# Mutating an antibody Fv against a Verrucomicrobiota plasmid stabilization protein

The target is a plasmid stabilization protein from Verrucomicrobiota, possibly one domain of it: MKPYVFHREADEEFLEALRYYARISPELGGRFYDEMEKLLGDVRKAPLRYRVIRQPVRRHLSEIFPYALFYVDRPEDVWVLAVAHFRRKPLYWTHRLG

The starting Fv, numbered sequentially along each chain: VH: QVQLQQSGAELVKPGASVKLSCKASGYDITDYMMYWVKQRPGQGLEWIGEIMPLVGLTNFNEKFKSKATLTVDKSSSTAYMQLSSLTSEDSAVYYCTRPGKRPYWGQGTLVTVSA VL: DIQMTQSPASLSVSVGETVTITCRASENINDLLAWYQQKQGKSPQLLVYAADELKDGVPSRFSGSGSGTQYSLKINSLQSEDFGSYYCQHFFELPYTFGGGTKLEIK

The two are predicted to dock like this:
Amino acid sequence: MKPYVFHREADEEFLEALRYYARISPELGGRFYDEMEKLLGDVRKAPLRYRVIRQPVRRHLSEIFPYALFYVDRPEDVWVLAVAHFRRKPLYWTHRLG
Amino acid sequence: QVQLQQSGAELVKPGASVKLSCKASGYDITDYMMYWVKQRPGQGLEWIGEIMPLVGLTNFNEKFKSKATLTVDKSSSTAYMQLSSLTSEDSAVYYCTRPGKRPYWGQGTLVTVSA
Amino acid sequence: DIQMTQSPASLSVSVGETVTITCRASENINDLLAWYQQKQGKSPQLLVYAADELKDGVPSRFSGSGSGTQYSLKINSLQSEDFGSYYCQHFFELPYTFGGGTKLEIK
Repeated sequence: MKPYVFHREADEEFLEALRYYARISPELGGRFYDEMEKLLGDVRKAPLRYRVIRQPVRRHLSEIFPYALFYVDRPEDVWVLAVAHFRRKPLYWTHRLG
Repeated sequence: QVQLQQSGAELVKPGASVKLSCKASGYDITDYMMYWVKQRPGQGLEWIGEIMPLVGLTNFNEKFKSKATLTVDKSSSTAYMQLSSLTSEDSAVYYCTRPGKRPYWGQGTLVTVSA
Repeated sequence: DIQMTQSPASLSVSVGETVTITCRASENINDLLAWYQQKQGKSPQLLVYAADELKDGVPSRFSGSGSGTQYSLKINSLQSEDFGSYYCQHFFELPYTFGGGTKLEIK
């Protein structure tokens, strides 16, 4: 499987969302974690499959939670830029590209 | 194979309540969301609400919040929608659906509210 | 609530024609929109997910497009089995409302 790297702010978003669902119930937190791991695995297996939102950034949607992974397929890895709730403003993560 | 099997048609009186069922097979009902959708004869689709079967968490279209109650029995893999204080406006086909990019729909349950 | 304005409400067309159905959202829904087909007496069936992702097994004469507040479903070279009703639905924020529908009748 292709290696991956989380942007620091994406990692923070993942942990924040995980804590939110886990406070509702441990089972829900676990389900959220498993879903994000599934999305990440999907992207690592087929980095070019998912919709380009703004070159070079792609979006992979969860079917269970109102969250998406935003990422870039780099030669050496998959770079996860955001773990974003559907209601976040479009392109809010753009500054993370550098 | 995934299937959502809904309960049979209901003929009910105004003011009564009815409880519709949606039995999921071919997958673990706790792994996905379940939506409920209303369609009056010759009319469009209305999203009623959703349930997260794993924990029983629900969200509703405000229009239906006092009309519909959503539950799940995980042991029987069955989702339920109860409709209360029925009026003629509630006469419709009601669908359960597992949403997503590979969605499954129940066959629909006709509810007829008649004196 | 996000309002979905779907047009046209009905359309009578001949086999082989190209049809475009549109949905306008009252606010930006970030391409989080699905298109459904419903044949008479049947449950709705997904055609397009997330604005432009054609569901596996749906004929390639169907396509979705759009962004922001404006979305379209296009049917190239209409076939006799394509008649029925078409609905858009957003899944950007609760409640996940549908468009009013488009009834496609074969002339």

All structures and effects on binding come from computational prediction, and none is measured.

Round 1. Light-chain L32A, A51G and D52T are made together, and predicted affinity decreases sharply. In the template, initially the starting Fv, L32 rests against target L61 and F86, D52 forms a salt bridge with target R51, and A51 only grazes that arginine. The variant cannot be placed reliably on the target. Losing a hydrophobic contact and a charge pair could each be costly, but their effects cannot be separated here.

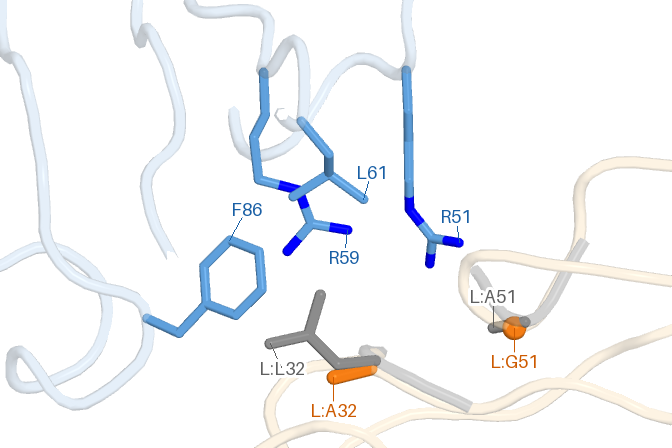
Light-chain L32A and A51G overlaid on the template near target R51, R59, L61 and F86, with old side chains gray, new ones orange and target residues blue. Throughout, dashed lines are the polar contacts of just the one model drawn; some don't hold up in repeat predictions, and the text doesn't count them.

Round 2. Heavy-chain G100S with light-chain N30D and F92L gives a much poorer predicted binder. G100 lies at the edge of contact with target E63, N30 makes a backbone hydrogen bond with target R59 and touches P90, and F92 lies against target F86 and R87. No dependable binding mode remains. Leucine gives up a flat aromatic face, though any of the three mutations could be responsible.

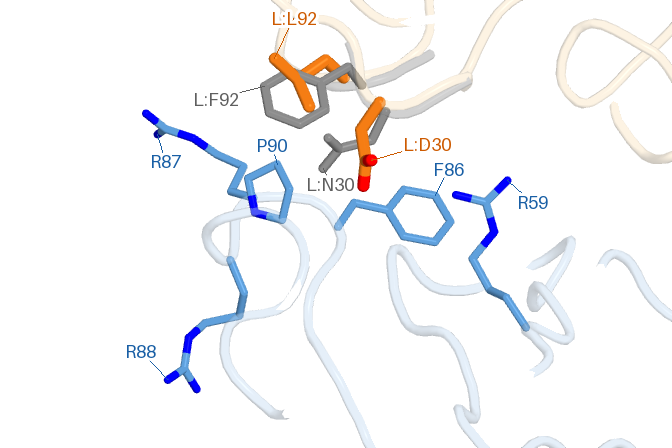
Light-chain N30D and F92L overlaid on the template near target R59, F86, R87, R88 and P90.

Round 3. Light-chain E93G is computed to be strongly unfavorable. The glutamate lies along target R87 and forms a salt bridge with it, whereas the glycine variant has no well-defined placement. Glycine removes both charge and contact surface and also loosens the backbone, so several explanations remain open.

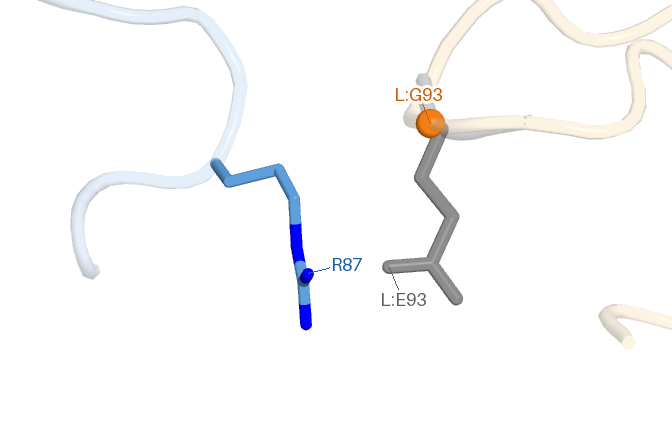
Light-chain E93G overlaid on the template beside target R87.

Round 4. With heavy-chain R102T, the modelled interface deteriorates severely. This CDR-H3 arginine only brushes target E63, yet with threonine the docking becomes uncertain. So faint a contact does not explain the loss. Arginine may attract the glutamate from a distance or support the shape of its own loop.

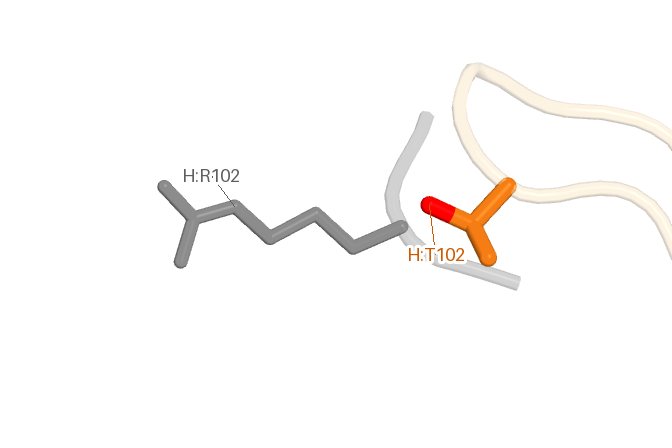
Heavy-chain R102T, with no target residue close enough to be drawn.

Round 5. Light-chain F92W is far inferior by the score. Phenylalanine sits against target F86 and R87, and with tryptophan the complex is no longer predicted with confidence. Aromatic character alone is therefore not enough, and the larger double ring may fit poorly against this target loop.

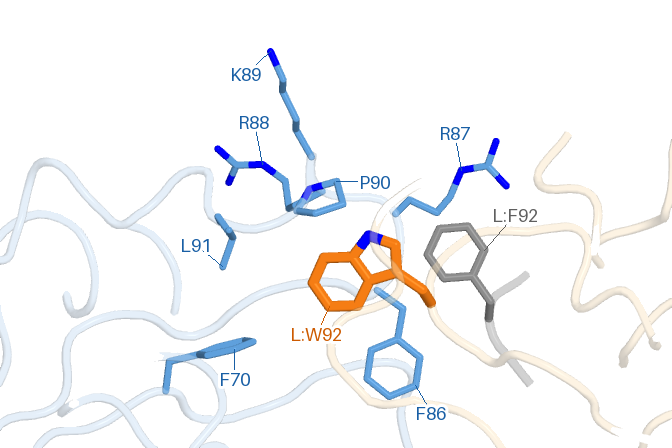
Light-chain F92W near target F70 and the stretch from F86 to L91.

Round 6. Light-chain D31S causes a large decrease in predicted affinity. The CDR-L1 aspartate touches target R51 and forms a salt bridge with it, while the serine variant finds no settled position. Serine can hydrogen-bond but has no negative charge to offer an arginine, which is the likely problem.

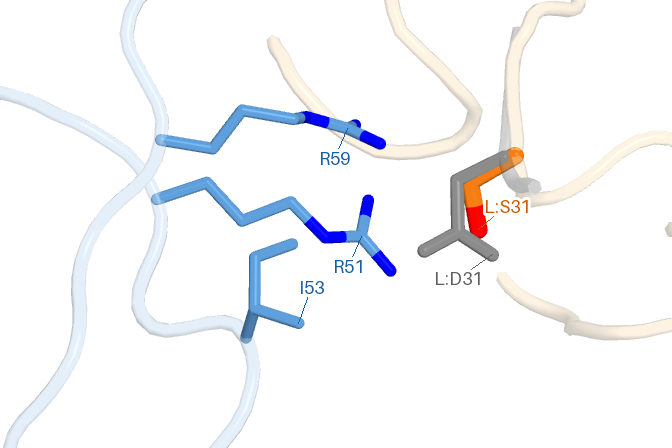
Light-chain D31S overlaid on the template near target R51, I53 and R59.

Round 7. Light-chain D31N also yields a much poorer predicted binder, with no trustworthy arrangement on the target. Asparagine is a useful comparison because it keeps nearly the size and shape of aspartate while dropping the charge. The result points to the salt bridge with target R51 as the main contribution of D31.

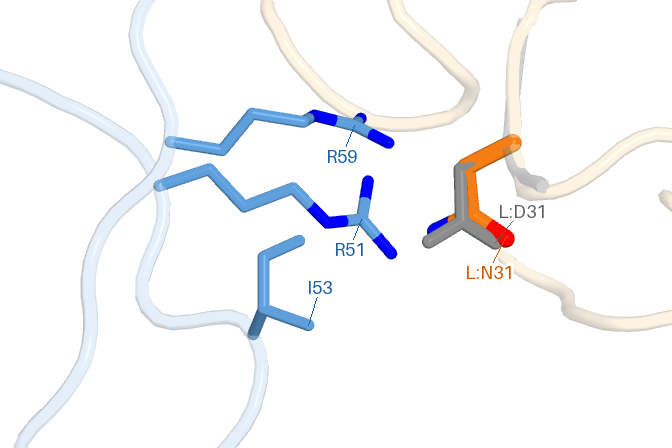
Light-chain D31N overlaid on the template near target R51, I53 and R59.

Round 8. Light-chain E93Q makes the modelled interface deteriorate markedly, leaving the binding mode unresolved. Glutamine has the reach of glutamate but cannot form its salt bridge with target R87. Read alongside round 3, this suggests that simply filling the space is insufficient and that the negative charge matters.

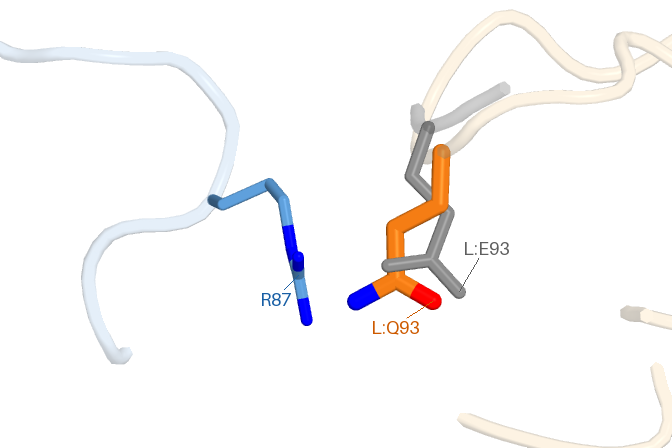
Light-chain E93Q overlaid on the template beside target R87.

Round 9. Light-chain D31Y is computed to be highly unfavorable. An aromatic ring can stack on an arginine, but no convincing complex emerges to show this with target R51. Small, similar-sized and bulky replacements have now all fared badly, and the missing charge is what they share. The template is still the starting Fv.

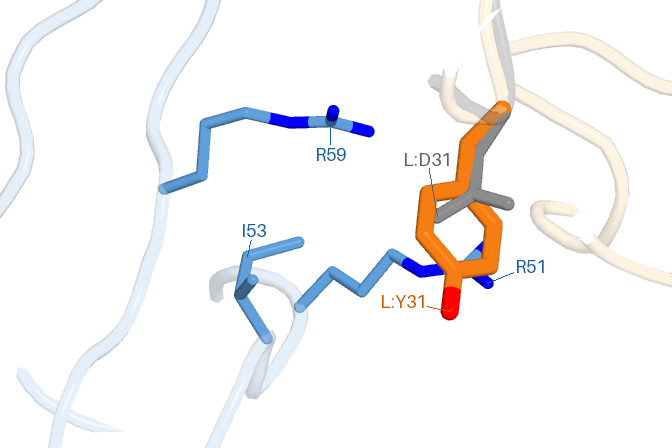
Light-chain D31Y overlaid on the template near target R51, I53 and R59.

Round 10. With light-chain F92Y, predicted affinity increases greatly, and this variant becomes the template. Tyrosine keeps the contacts with target F86 and R87 and adds hydrogen bonds to the backbone of R87 and R88. Its hydroxyl probably anchors a ring that already fits, something neither phenylalanine nor tryptophan can do in the same way. Elsewhere, heavy-chain T30 gains a backbone hydrogen bond with target R31, heavy-chain V55 reaches target I24, and light-chain N28 meets target P90. Light-chain A50 loses its backbone hydrogen bond with target R51, and light-chain E93 draws away from target R87.

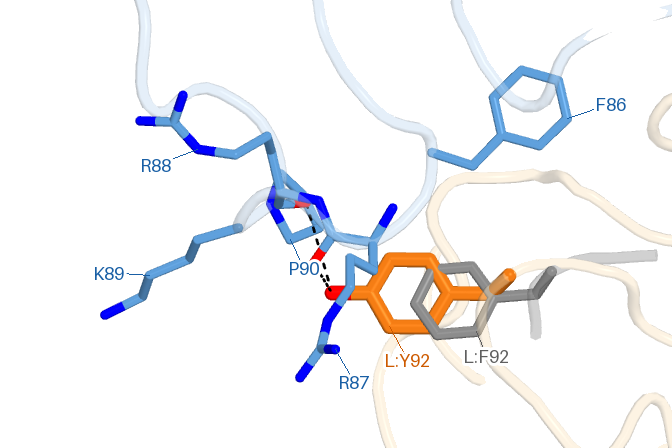
Light-chain F92Y beside target F86, R87, R88, K89 and P90.

Round 11. Heavy-chain R102S is far inferior to the new template by the score. As in round 4, an arginine in marginal contact with target E63 gives way to a short neutral residue, and the placement becomes unreliable. The contacts again explain little, but both results fit a need for the arginine's charge or length.

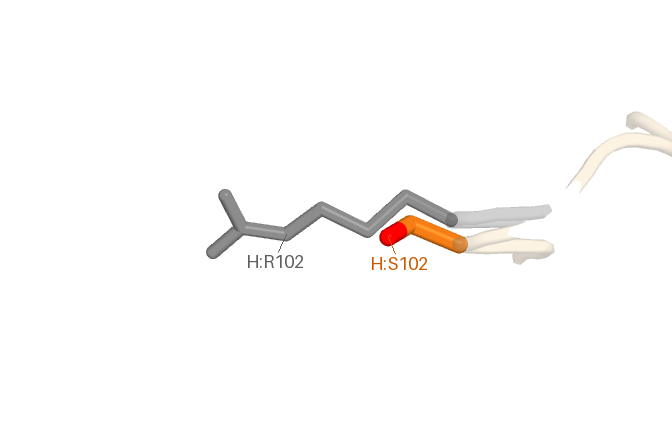
Heavy-chain R102S, with no target residue near enough to be shown.

Round 12. Light-chain A50V lowers predicted affinity steeply. Alanine only skims target R51 and L61, whereas valine presses against L61 and makes a backbone hydrogen bond with R51. Light-chain E93 also regains target R87. However, light-chain D31 loses its close packing with target R51, and the contacts of heavy-chain V55 with target I24 and light-chain N28 with target P90 disappear. The branched side chain may shift the whole Fv, so local gains need weighing against distant losses.

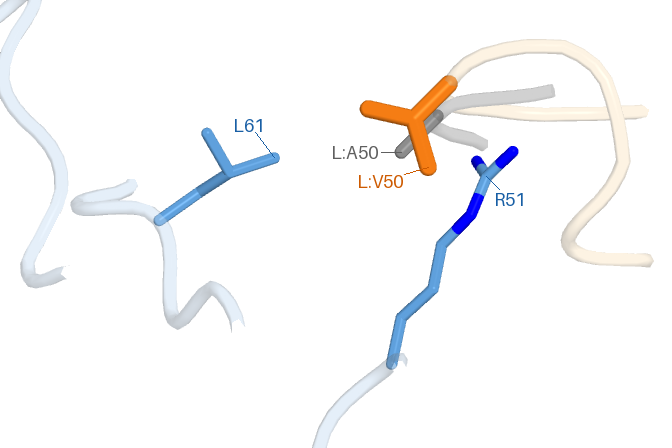
Light-chain A50V near target R51 and L61.

Round 13. Heavy-chain P103D with light-chain Y92F and E93L is computed to be very unfavorable, and no clear binding mode survives. In the template, P103 has no consistent target contact and E93 only grazes target R87. Y92F removes the hydroxyl thought to bond with the backbone of target R87 and R88. That reversal of round 10 is a natural suspect, as is the lost acid at 93, but neither is isolated.

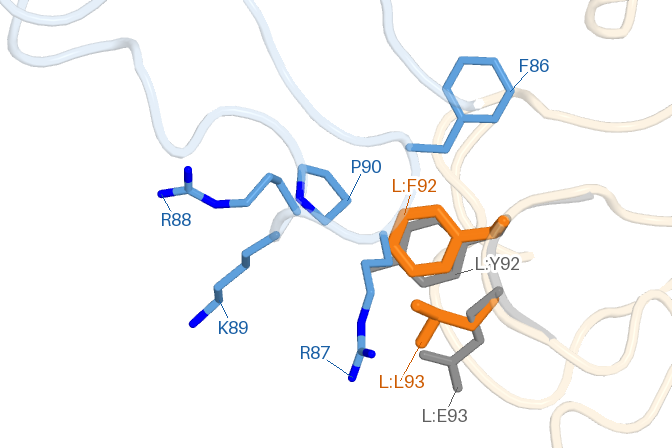
Light-chain Y92F and E93L overlaid on the template near target F86 through P90.

Round 14. After heavy-chain K101T, predicted affinity decreases by a wide margin. The lysine lies against target E63, and the threonine variant cannot be positioned with any certainty. Like the mutations at 102, this removes a long, positive side chain near the glutamate, suggesting that CDR-H3 benefits from being basic.

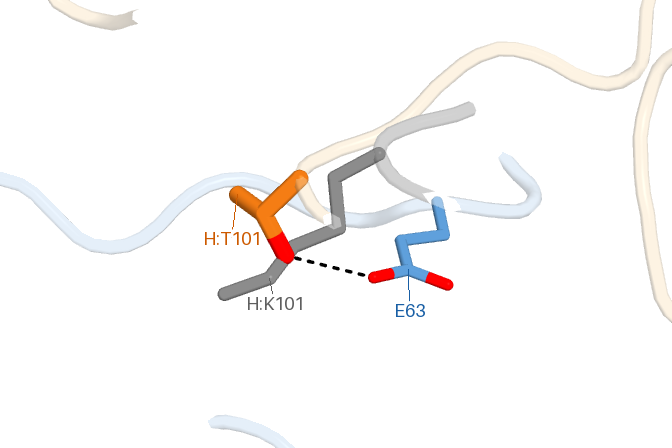
Heavy-chain K101T beside target E63.

Round 15. Heavy-chain Y32F and L54I with light-chain N30K produce a far poorer predicted binder. Y32 contacts target I64, L54 lies on the helical residues E27, L28 and R31 of the target, and N30 meets target R59 and P90. The variant's docking is indeterminate. Lysine near R59 could be repelled, but the lost hydroxyl or the altered branching might matter too.

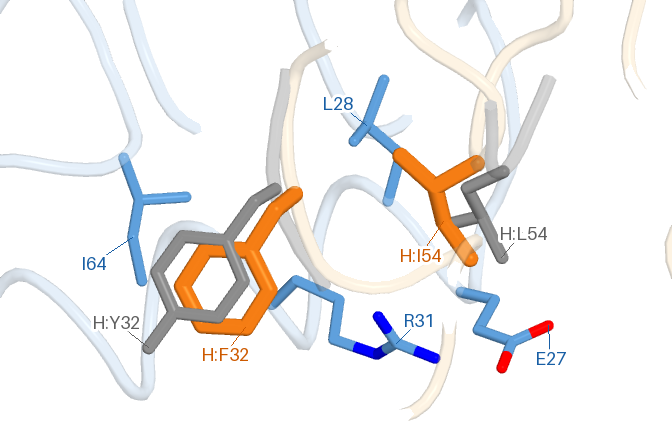
Heavy-chain L54I and Y32F overlaid on the template near target E27, L28, R31 and I64.

Round 16. Light-chain E93D improves the modelled interface and is carried into the template. Since round 10 the glutamate has had little contact with target R87, and aspartate now rests against it. Unlike glycine or glutamine, aspartate keeps the negative charge. No salt bridge is evident, so the gain may reflect a better fit of the shorter acid alongside light-chain Y92.

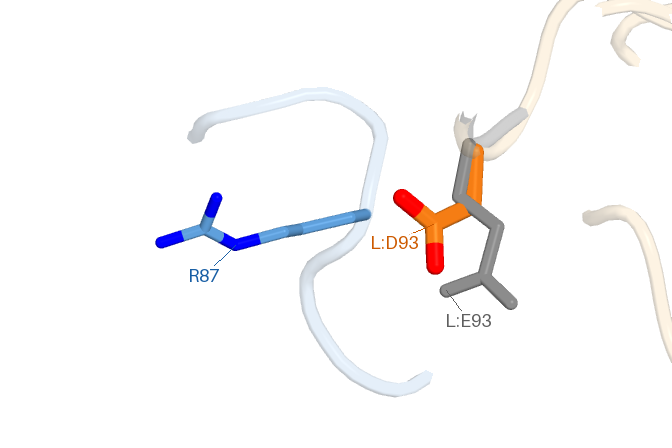
Light-chain E93D beside target R87.

Round 17. Heavy-chain P103D with light-chain A51V and E53D increases predicted affinity, and all three join the template. None of the old residues has a consistent target contact, and of the new ones only V51 does, lying against target R51. Elsewhere, heavy-chain M52 gains contact with target F65, light-chain Y49 meets target L61, and light-chain D31 makes a backbone hydrogen bond with target R59. Heavy-chain K101 loses its packing with target E63. Valine offers the most direct explanation, but the credit belongs to the group. P103D also appeared in round 13, so it is evidently tolerable in some combinations.

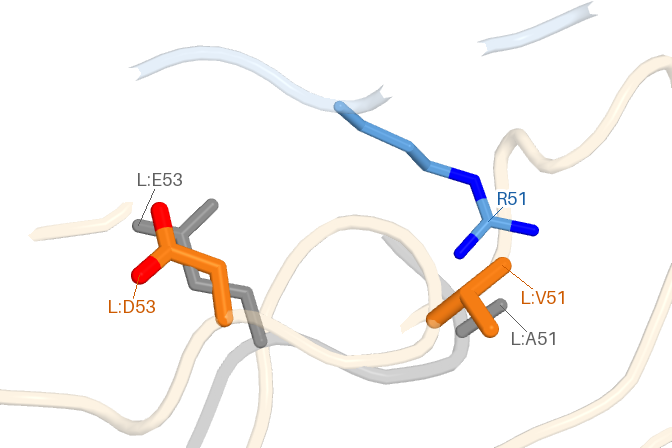
Light-chain A51V and E53D near target R51.

Round 18. Light-chain Y49F leaves predicted affinity essentially unchanged, and the template keeps tyrosine. Either ring at this framework position lies against target L61. The hydroxyl seems dispensable here, in contrast to position 92, where it has backbone partners.

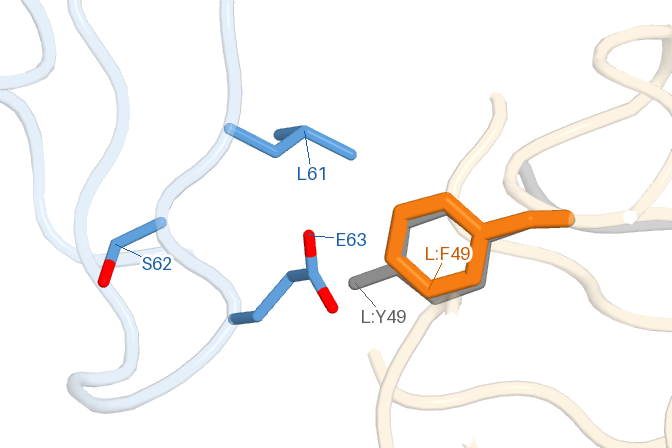
Light-chain Y49F near target L61, S62 and E63.

The best design overall is the round 17 template, a far better predicted binder than the starting Fv, with a confidently modelled interface. It carries heavy-chain P103D and light-chain A51V, E53D, F92Y and E93D.

Its sequence is: VH: QVQLQQSGAELVKPGASVKLSCKASGYDITDYMMYWVKQRPGQGLEWIGEIMPLVGLTNFNEKFKSKATLTVDKSSSTAYMQLSSLTSEDSAVYYCTRPGKRDYWGQGTLVTVSA VL: DIQMTQSPASLSVSVGETVTITCRASENINDLLAWYQQKQGKSPQLLVYAVDDLKDGVPSRFSGSGSGTQYSLKINSLQSEDFGSYYCQHFYDLPYTFGGGTKLEIK

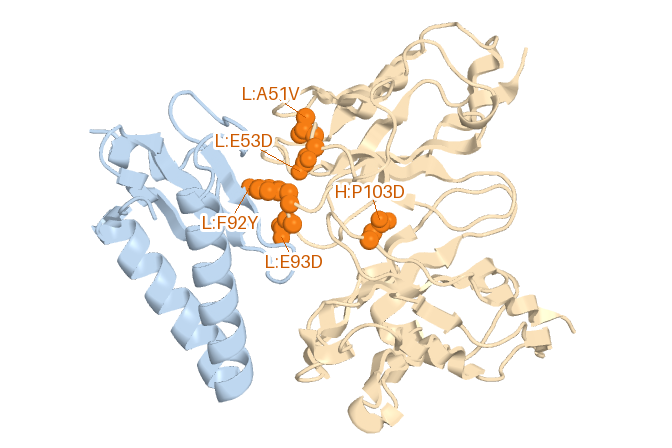
The final complex, with the target pale blue, the binder pale orange and the side chains that differ from the start as orange spheres.

Against this target, the predictions favor a light chain that meets arginines with acids. Light-chain D31 and D52 form salt bridges with target R51, and D93 lies against target R87. Tyrosine is preferred at light-chain 92, where it contacts target F86, R87 and P90 and hydrogen-bonds to the loop backbone. Light-chain L32 and F91 cover target L61 and F86, and either tyrosine or phenylalanine serves at 49.

In the heavy chain, the predictions favor basic K101 and R102 near target E63. In the final model R102 forms a salt bridge with it, although K101 sits close to the like-charged target R49. Heavy-chain M52, L54 and V55 cover the hydrophobic patch of target I24, L28 and F65, Y32 meets target I64, and T30 and D31 engage target R31. None of these last six positions is tested alone.

The predictions argue against neutral residues at light-chain 31 or 93, tryptophan at light-chain 92, valine at light-chain 50, and short neutral side chains at heavy-chain 101 or 102.